# Designing a minibinder against a Listeria DegV family protein

The binder covers a largely nonpolar surface of this DegV family protein from Listeria: the edge of a β-sheet and the helices on either side of it. All the structures and effects on binding described here come from a model that predicts structure, and none from an experiment.

Target sequence: MSYSRKSEQQKKAFRRIDGLLAEAVENGQAQQAYIVHGNCYEKAETWKAELQVAHPHVDFKISYFGPVIATHLGAGSLALVWTIK

Starting binder, 93 residues: SLAAPVARAMALSPRLRRISRRRLKAAFVAEAAGVKNAPEVVAAFAGDPVSPGEDREIRTLVRLLHRDMKKEIKRRIGLNPDDPDEDINMAIV

Here is the predicted structure of the unmutated complex.
Amino acid sequence: MSYSRKSEQQKKAFRRIDGLLAEAVENGQAQQAYIVHGNCYEKAETWKAELQVAHPHVDFKISYFGPVIATHLGAGSLALVWTIK
Amino acid sequence: SLAAPVARAMALSPRLRRISRRRLKAAFVAEAAGVKNAPEVVAAFAGDPVSPGEDREIRTLVRLLHRDMKKEIKRRIGLNPDDPDEDINMAIV
């Protein structure tokens, strides 16, 4: 089913992002991170809480997409951004 | 800079309106998942085939939006959106 395959691709994406972040934290390249959302603050908070448990020393913050980008990505979109600072 | 994000979207809209938002989102998710053969993933999410011409248009829009997204996010977190030395790492789902 298309929804089953879509759900599986999202799981792959989250797993890959988890791995990229973990590698960045290990290498000292992720001291601050942002969960960016498109009109889905509760999903962003849930993801932040999970990531904060996994990476207690990273400074996680929540931000949001502006209206133009949110329109193109659709409601429920998330991004993870990380920086040294 | 960010003075024309709406104008840029409007310039792209007439050519790219045929690309559904579901297909666009599927392409972003496929990129985040590391899938290199995005047309098959996009087709599975949309429930119909994606032609090579549509795939090229989707990739073009993804690149432009990704660039604009990085600029907007850099501005919000206090970085200079036009400074290439202040790059950010970003993954979209």

The binder's C-terminal strand pairs with the sheet edge through backbone hydrogen bonds to target Leu78, Leu80 and Trp82. Its fourth helix lies against target Tyr34, Phe65 and Ile69, while its second reaches target His72 and Leu73. Each design below makes changes to the binder, starting from the best design so far.

## The second helix and the strand

The first design changes Val29 to Ile, Glu31 to Ser, Asp68 to Leu and Ile92 to Ser, and is predicted to stabilize the complex. The binder shifts: residue 29 leaves target Gln9 and Gln10, Ser92 makes a backbone hydrogen bond to target Arg16, and binder Leu2 settles against target Val68. Residues 31 and 68 lose their faint contacts. No single change can take the credit, and all four are carried forward.

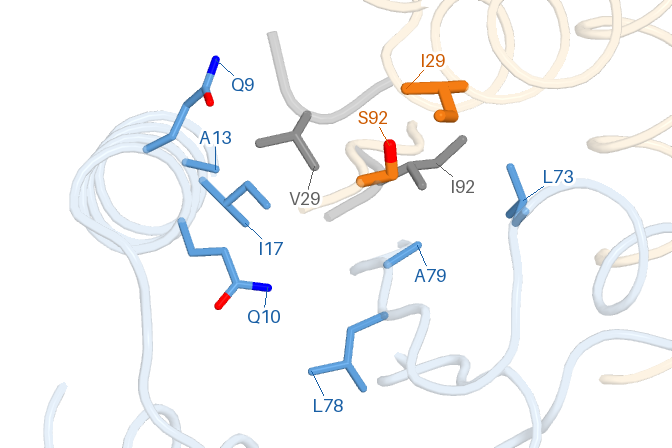
Ile92 to Ser and Val29 to Ile, with old side chains in gray, new ones in orange, and target residues including Gln9, Gln10 and Leu73 in blue. The close-ups each come from a single predicted structure, whose polar contacts are dashed; the description keeps to bonds found in a majority of the models.

Changing Arg21 to Lys leaves the score about level, so Arg stays. Neither side chain holds a steady contact with the target in this pose, and the positive charge is preserved.

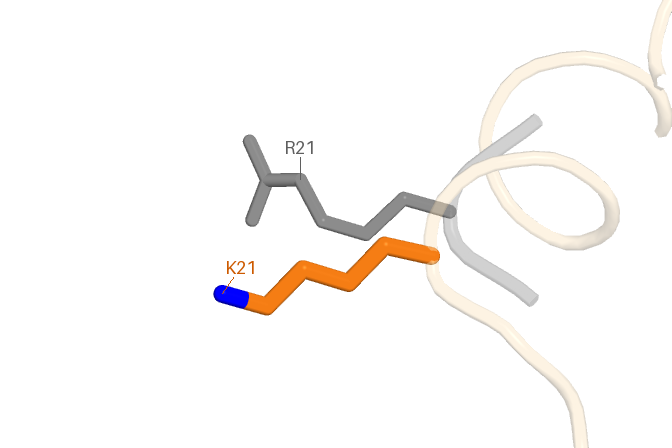
Arg21 to Lys, with no target residue near enough to draw.

Together, Ala3 to His, Phe28 to Leu, Ile29 to Ala and Ile77 to Gln are predicted to destabilize the complex greatly. The model cannot place this binder with confidence. Previously Phe28 rested on target His72 and Ile77 on target Tyr34, so shrinking one and making the other polar may remove useful packing.

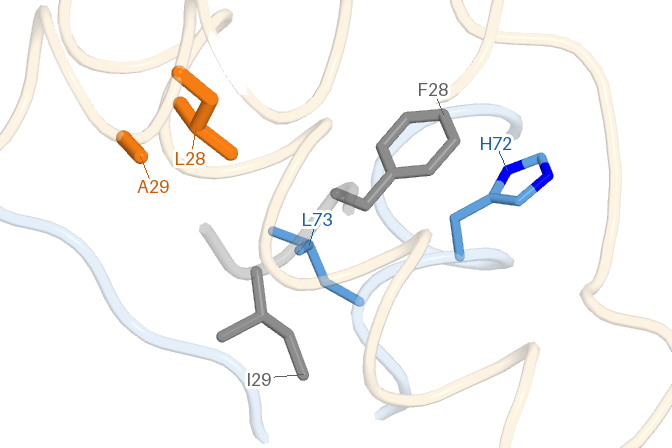
Phe28 to Leu and Ile29 to Ala, overlaid on the earlier pose beside target His72 and Leu73.

A design with Asp87 to Trp, Asn89 to Leu, Ala91 to Glu and Val93 to Leu is far inferior by the score. It has no reliable pose, but all four original residues paired with the target's backbone. Ala91 also faced target Ile17 and Trp82, a nonpolar spot where a carboxylate would probably be costly.

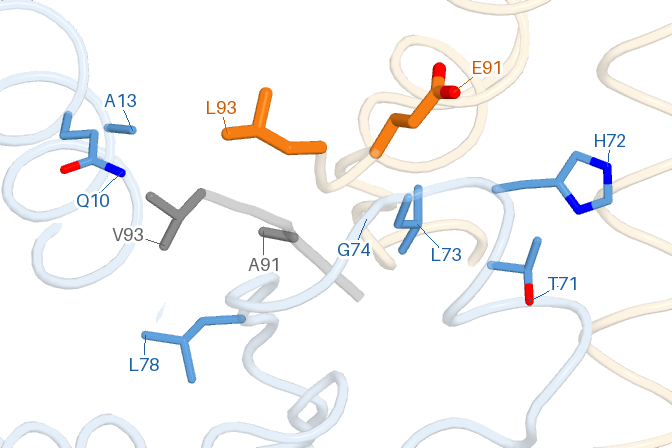
Val93 to Leu and Ala91 to Glu, overlaid on the earlier pose with target residues including Ala13, Leu73 and Leu78.

Ile29 to Leu, Lys36 to Glu and Ala91 to Asn are predicted to destabilize the complex. Leu29 gains packing against target Leu73, and residue 36 stays clear of the interface. Asn91 keeps the backbone pairing with target Leu80 but loses contact with target Trp82, suggesting that a larger, polar side chain fits this site poorly.

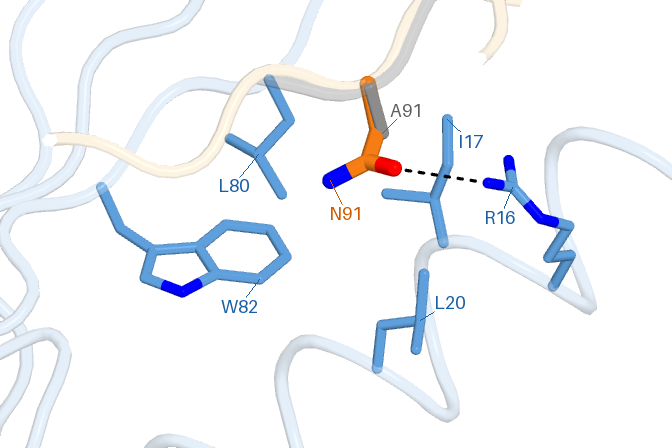
Ala91 to Asn among target Ile17, Leu20, Leu80 and Trp82.

Combining Ile77 to Phe, Ile88 to Trp, Asn89 to Leu and Val93 to Met gives a far inferior score. The binder's placement becomes uncertain, leaving no new contacts to read. Crowding is plausible, since Val93 already nestled among target Phe14, Trp47 and Leu78, and both isoleucines also touched the target before being enlarged.

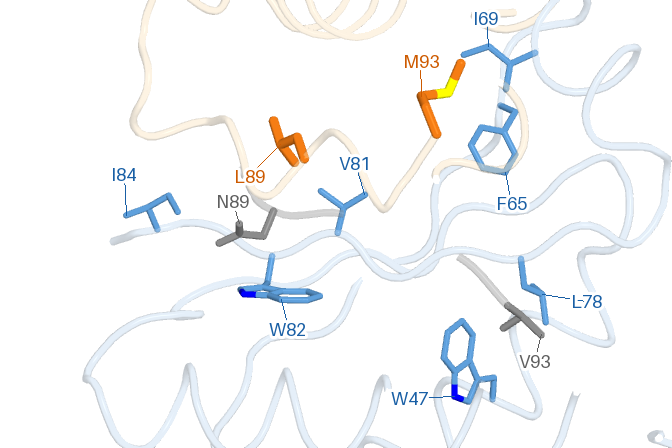
Val93 to Met and Asn89 to Leu, overlaid on the earlier pose with target residues including Trp47, Leu78 and Trp82.

## The patches around target Phe65 and Trp82

Next come Ser20 to Val, Arg76 to Ile and Ser92 back to Ile, which are predicted to stabilize the complex greatly. Arg76 hydrogen-bonded to target Tyr64, whereas Ile76 lies against target Phe65. Ile92 meets target Leu73, Val20 grazes target His72, and binder Val6 and Ala32 gain packing too. Better nonpolar coverage probably outweighs the lost hydrogen bonds, though the individual contributions cannot be separated. All three changes are kept.

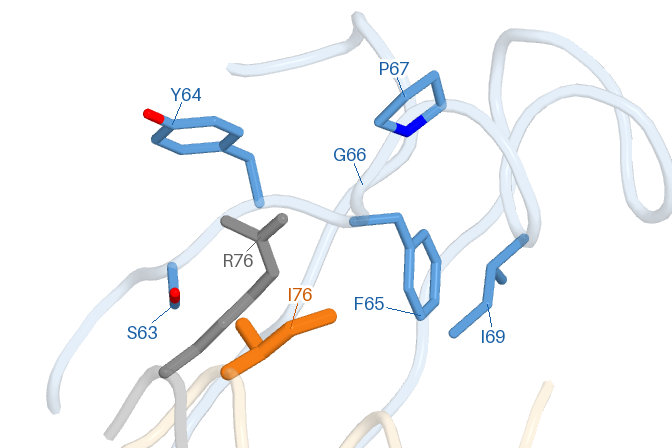
Arg76 to Ile beside target Tyr64, Phe65, Gly66 and Ile69.

With Ile76 to Tyr, Ile88 to Trp and Ala91 to Met, the design is inferior by the score. Tyr76 trades target Phe65 for Ser63, Tyr64 and Gly66. Trp88 still touches target Thr83, and Met91 extends to target Leu20. Leaving Phe65 or crowding the strand may cost more than the added contacts return.

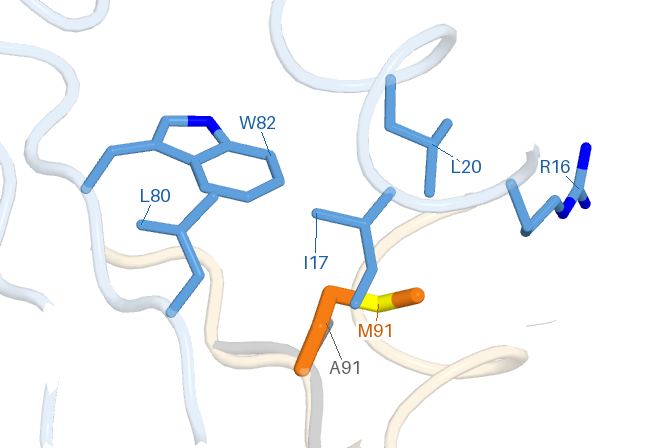
Ala91 to Met near target Ile17, Leu20 and Trp82.

Met10 to Thr, Ala32 to Phe and Met69 to Val are predicted to destabilize the complex severely. Phe32 adds contact with target Leu20, but Thr10 no longer reaches target Thr71, and Val69 falls short of target Leu73. Binder Leu2 also loses its packing. The long, flexible methionines may be needed to reach this target helix.

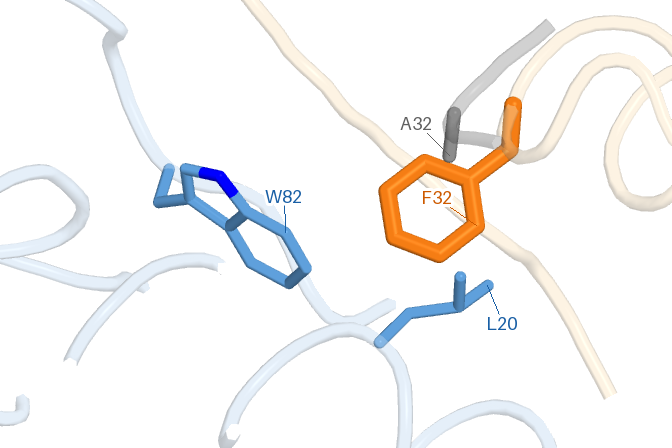
Ala32 to Phe beside target Leu20 and Trp82.

The score is essentially unchanged by Leu2 to Ile, Ile29 to Lys, Ile76 to Val and Leu79 to Ile, and none is kept. Ile2 only brushes target Val68 and Ile69, and Val76 exchanges packing on target Phe65 for a backbone hydrogen bond to target Ser63. Meanwhile Lys29 lies against target Ala13 and Ile17, and residue 79 stays peripheral. Gains and losses may cancel.

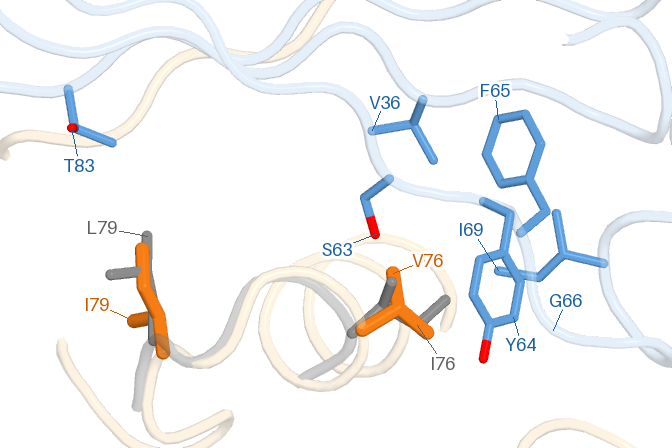
Ile76 to Val and Leu79 to Ile, with target residues including Ser63, Phe65 and Thr83.

## Around target His72 and the sheet face

Arg21 to Lys, tried again in the present background, is superior by the score and is carried forward. Either residue only skims target His72 and Leu73, so local contacts do not explain the gain. Elsewhere, binder Glu40 forms a salt bridge with target Arg16. The same change can evidently fare differently as the rest of the design evolves.

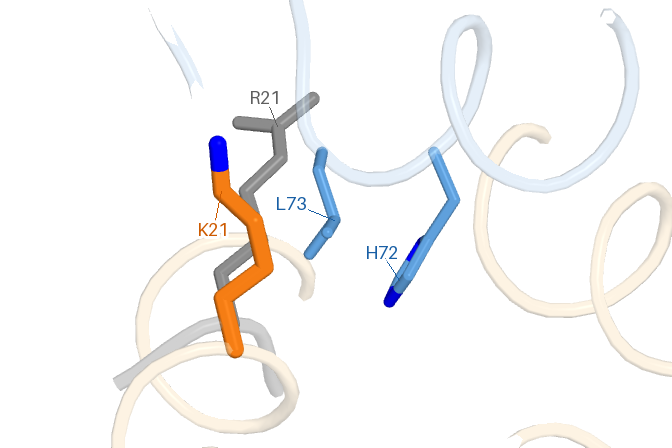
Arg21 to Lys near target His72 and Leu73.

Changing Met69 to Tyr, Ile77 to Leu and Ile92 to Glu is predicted to destabilize the complex greatly. The pose shifts, with Tyr69 hydrogen-bonding to target His72 and Leu77 adding target Val36. However, residues 69 and 92 both stop packing against target Leu73. A bulky ring and a charge are probably poor substitutes for the aliphatic groups around that leucine.

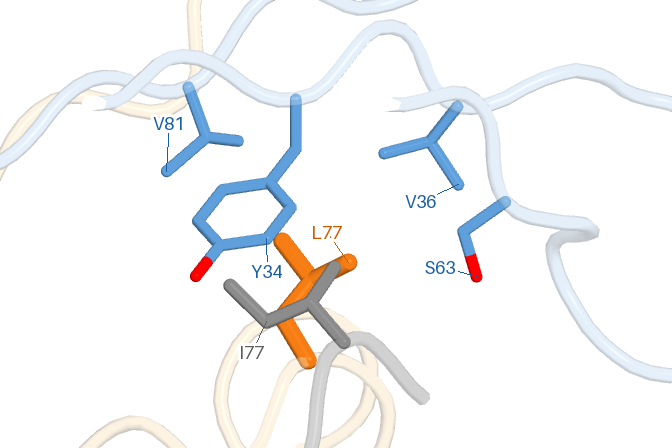
Ile77 to Leu near target Tyr34, Val36 and Val81.

The design carrying Val20 to Leu, Ala33 to Met, Ile77 to Met and Asp87 to Glu is inferior by the score. Residues 20 and 33 remain marginal, and Met77 adds target Thr83. Glu87 makes a backbone hydrogen bond to that threonine but loses the pairing with target Ile84, which may loosen this end of the strand. Binder Met10 and Glu40 lose contacts as well.

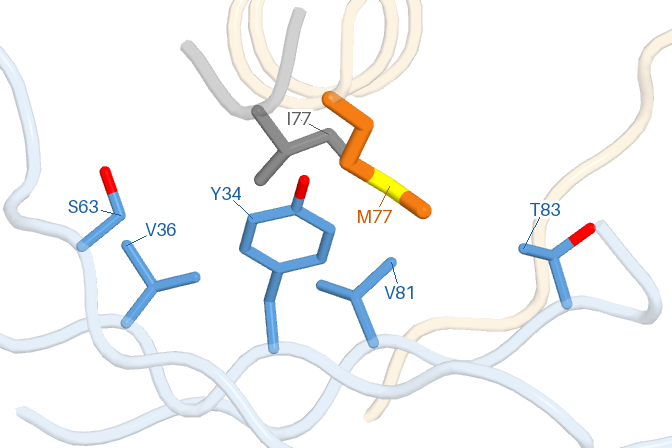
Ile77 to Met near target Tyr34, Val81 and Thr83.

## The first helix and the ends of the strand

On its own, Leu2 to Asp is predicted to destabilize the complex greatly. Leucine covered target Val68 and Ile69, while aspartate makes no lasting contact. Binder Val6 and Met10 also lose packing, which suggests that a nonpolar residue here anchors the whole first helix.

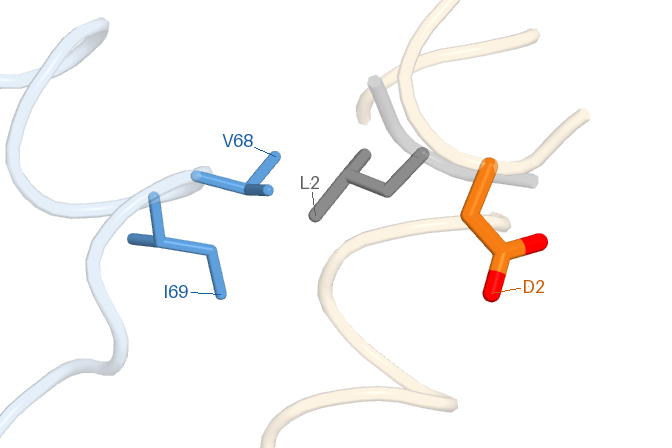
Leu2 to Asp beside target Val68 and Ile69.

Ala3 to Ile, Lys21 to Ser and Asp87 to Leu yield an inferior score. Ile3 touches target Val68 as lightly as alanine did, and Leu87 keeps the pairing with target Ile84. Ser21 loses its faint contacts, the salt bridge from binder Glu40 disappears, and binder Ile77 leaves target Val81. None of these stands out as the cause.

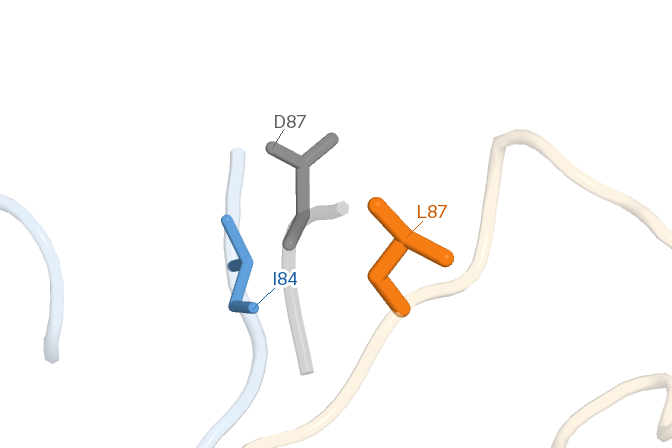
Asp87 to Leu beside target Ile84.

Val20 to Ala scores about the same as the best design so far, so Val stays. A glancing contact with target His72 goes, as does the salt bridge between binder Glu40 and target Arg16. Neither therefore seems essential.

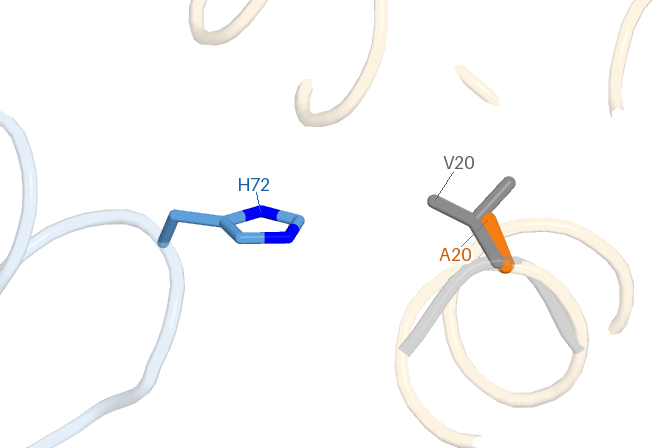
Val20 to Ala near target His72.

Val93 to Tyr, also a single change, is far inferior by the score. The backbone still pairs with target Leu78, but the side chain leaves the pocket formed by target Phe14, Ile17, Trp47 and Leu78 to lie against target Gln10 and Ala13. The ring is probably too large, and its hydrogen bond to Gln10 does not appear to compensate.

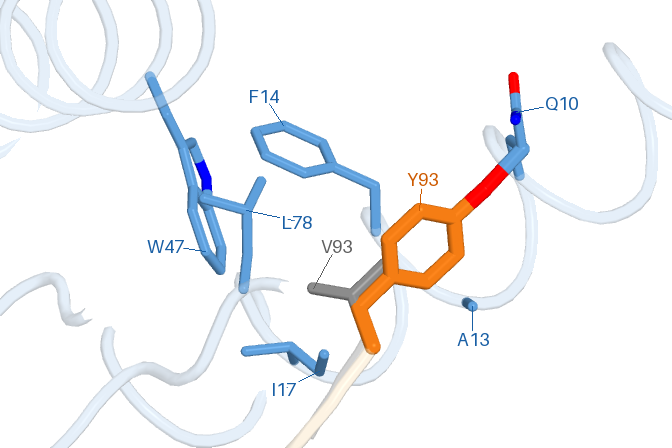
Val93 to Tyr with target Gln10, Ala13, Phe14, Ile17, Trp47 and Leu78.

## The whole interface

The best design overall is the one obtained when Arg21 to Lys is tried the second time, and it is far superior to the start by the score. It also carries Ser20 to Val, Val29 to Ile, Glu31 to Ser, Asp68 to Leu and Arg76 to Ile, and its interface is predicted with confidence.

Final binder: SLAAPVARAMALSPRLRRIVKRRLKAAFIASAAGVKNAPEVVAAFAGDPVSPGEDREIRTLVRLLHRLMKKEIKRIIGLNPDDPDEDINMAIV

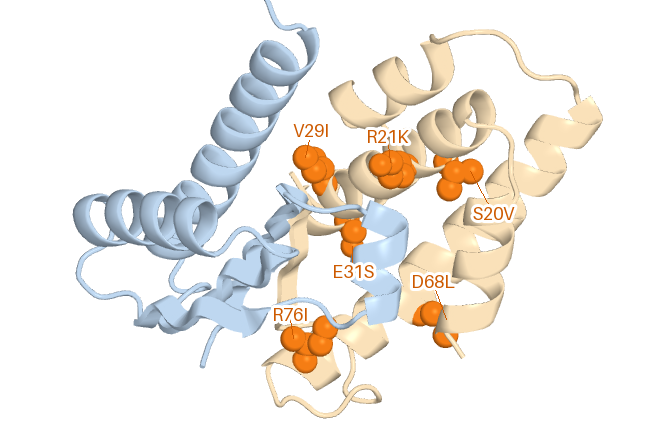
The final complex, with the target in pale blue, the binder in pale orange, and side chains that differ from the start as orange spheres.

The predictions favor a binder that extends the target's sheet and covers the neighboring surface with nonpolar side chains. Binder residues 87, 89, 91 and 93 supply the backbone pairing. Compact side chains suit the last two: Ala91 against target Ile17 and Trp82, and Val93 in the pocket by target Phe14 and Trp47. Every design enlarging either is inferior, although only Val93 to Tyr is tested alone.

Along target Phe65 to Leu73, the favored design uses binder Leu2, Val6, Met10, Met69, Ile73, Ile76 and Ile92, while its Ile77 covers target Tyr34 and Val81. Among these, the evidence is most direct for Leu2; the rest relies on contacts and combined changes. Binder positions 20 and 29 appear more tolerant.

The predictions argue against putting charges on these nonpolar patches, shortening the methionines, or adding bulk along the strand. An extra hydrogen bond or salt bridge is no dependable substitute for well-fitted packing.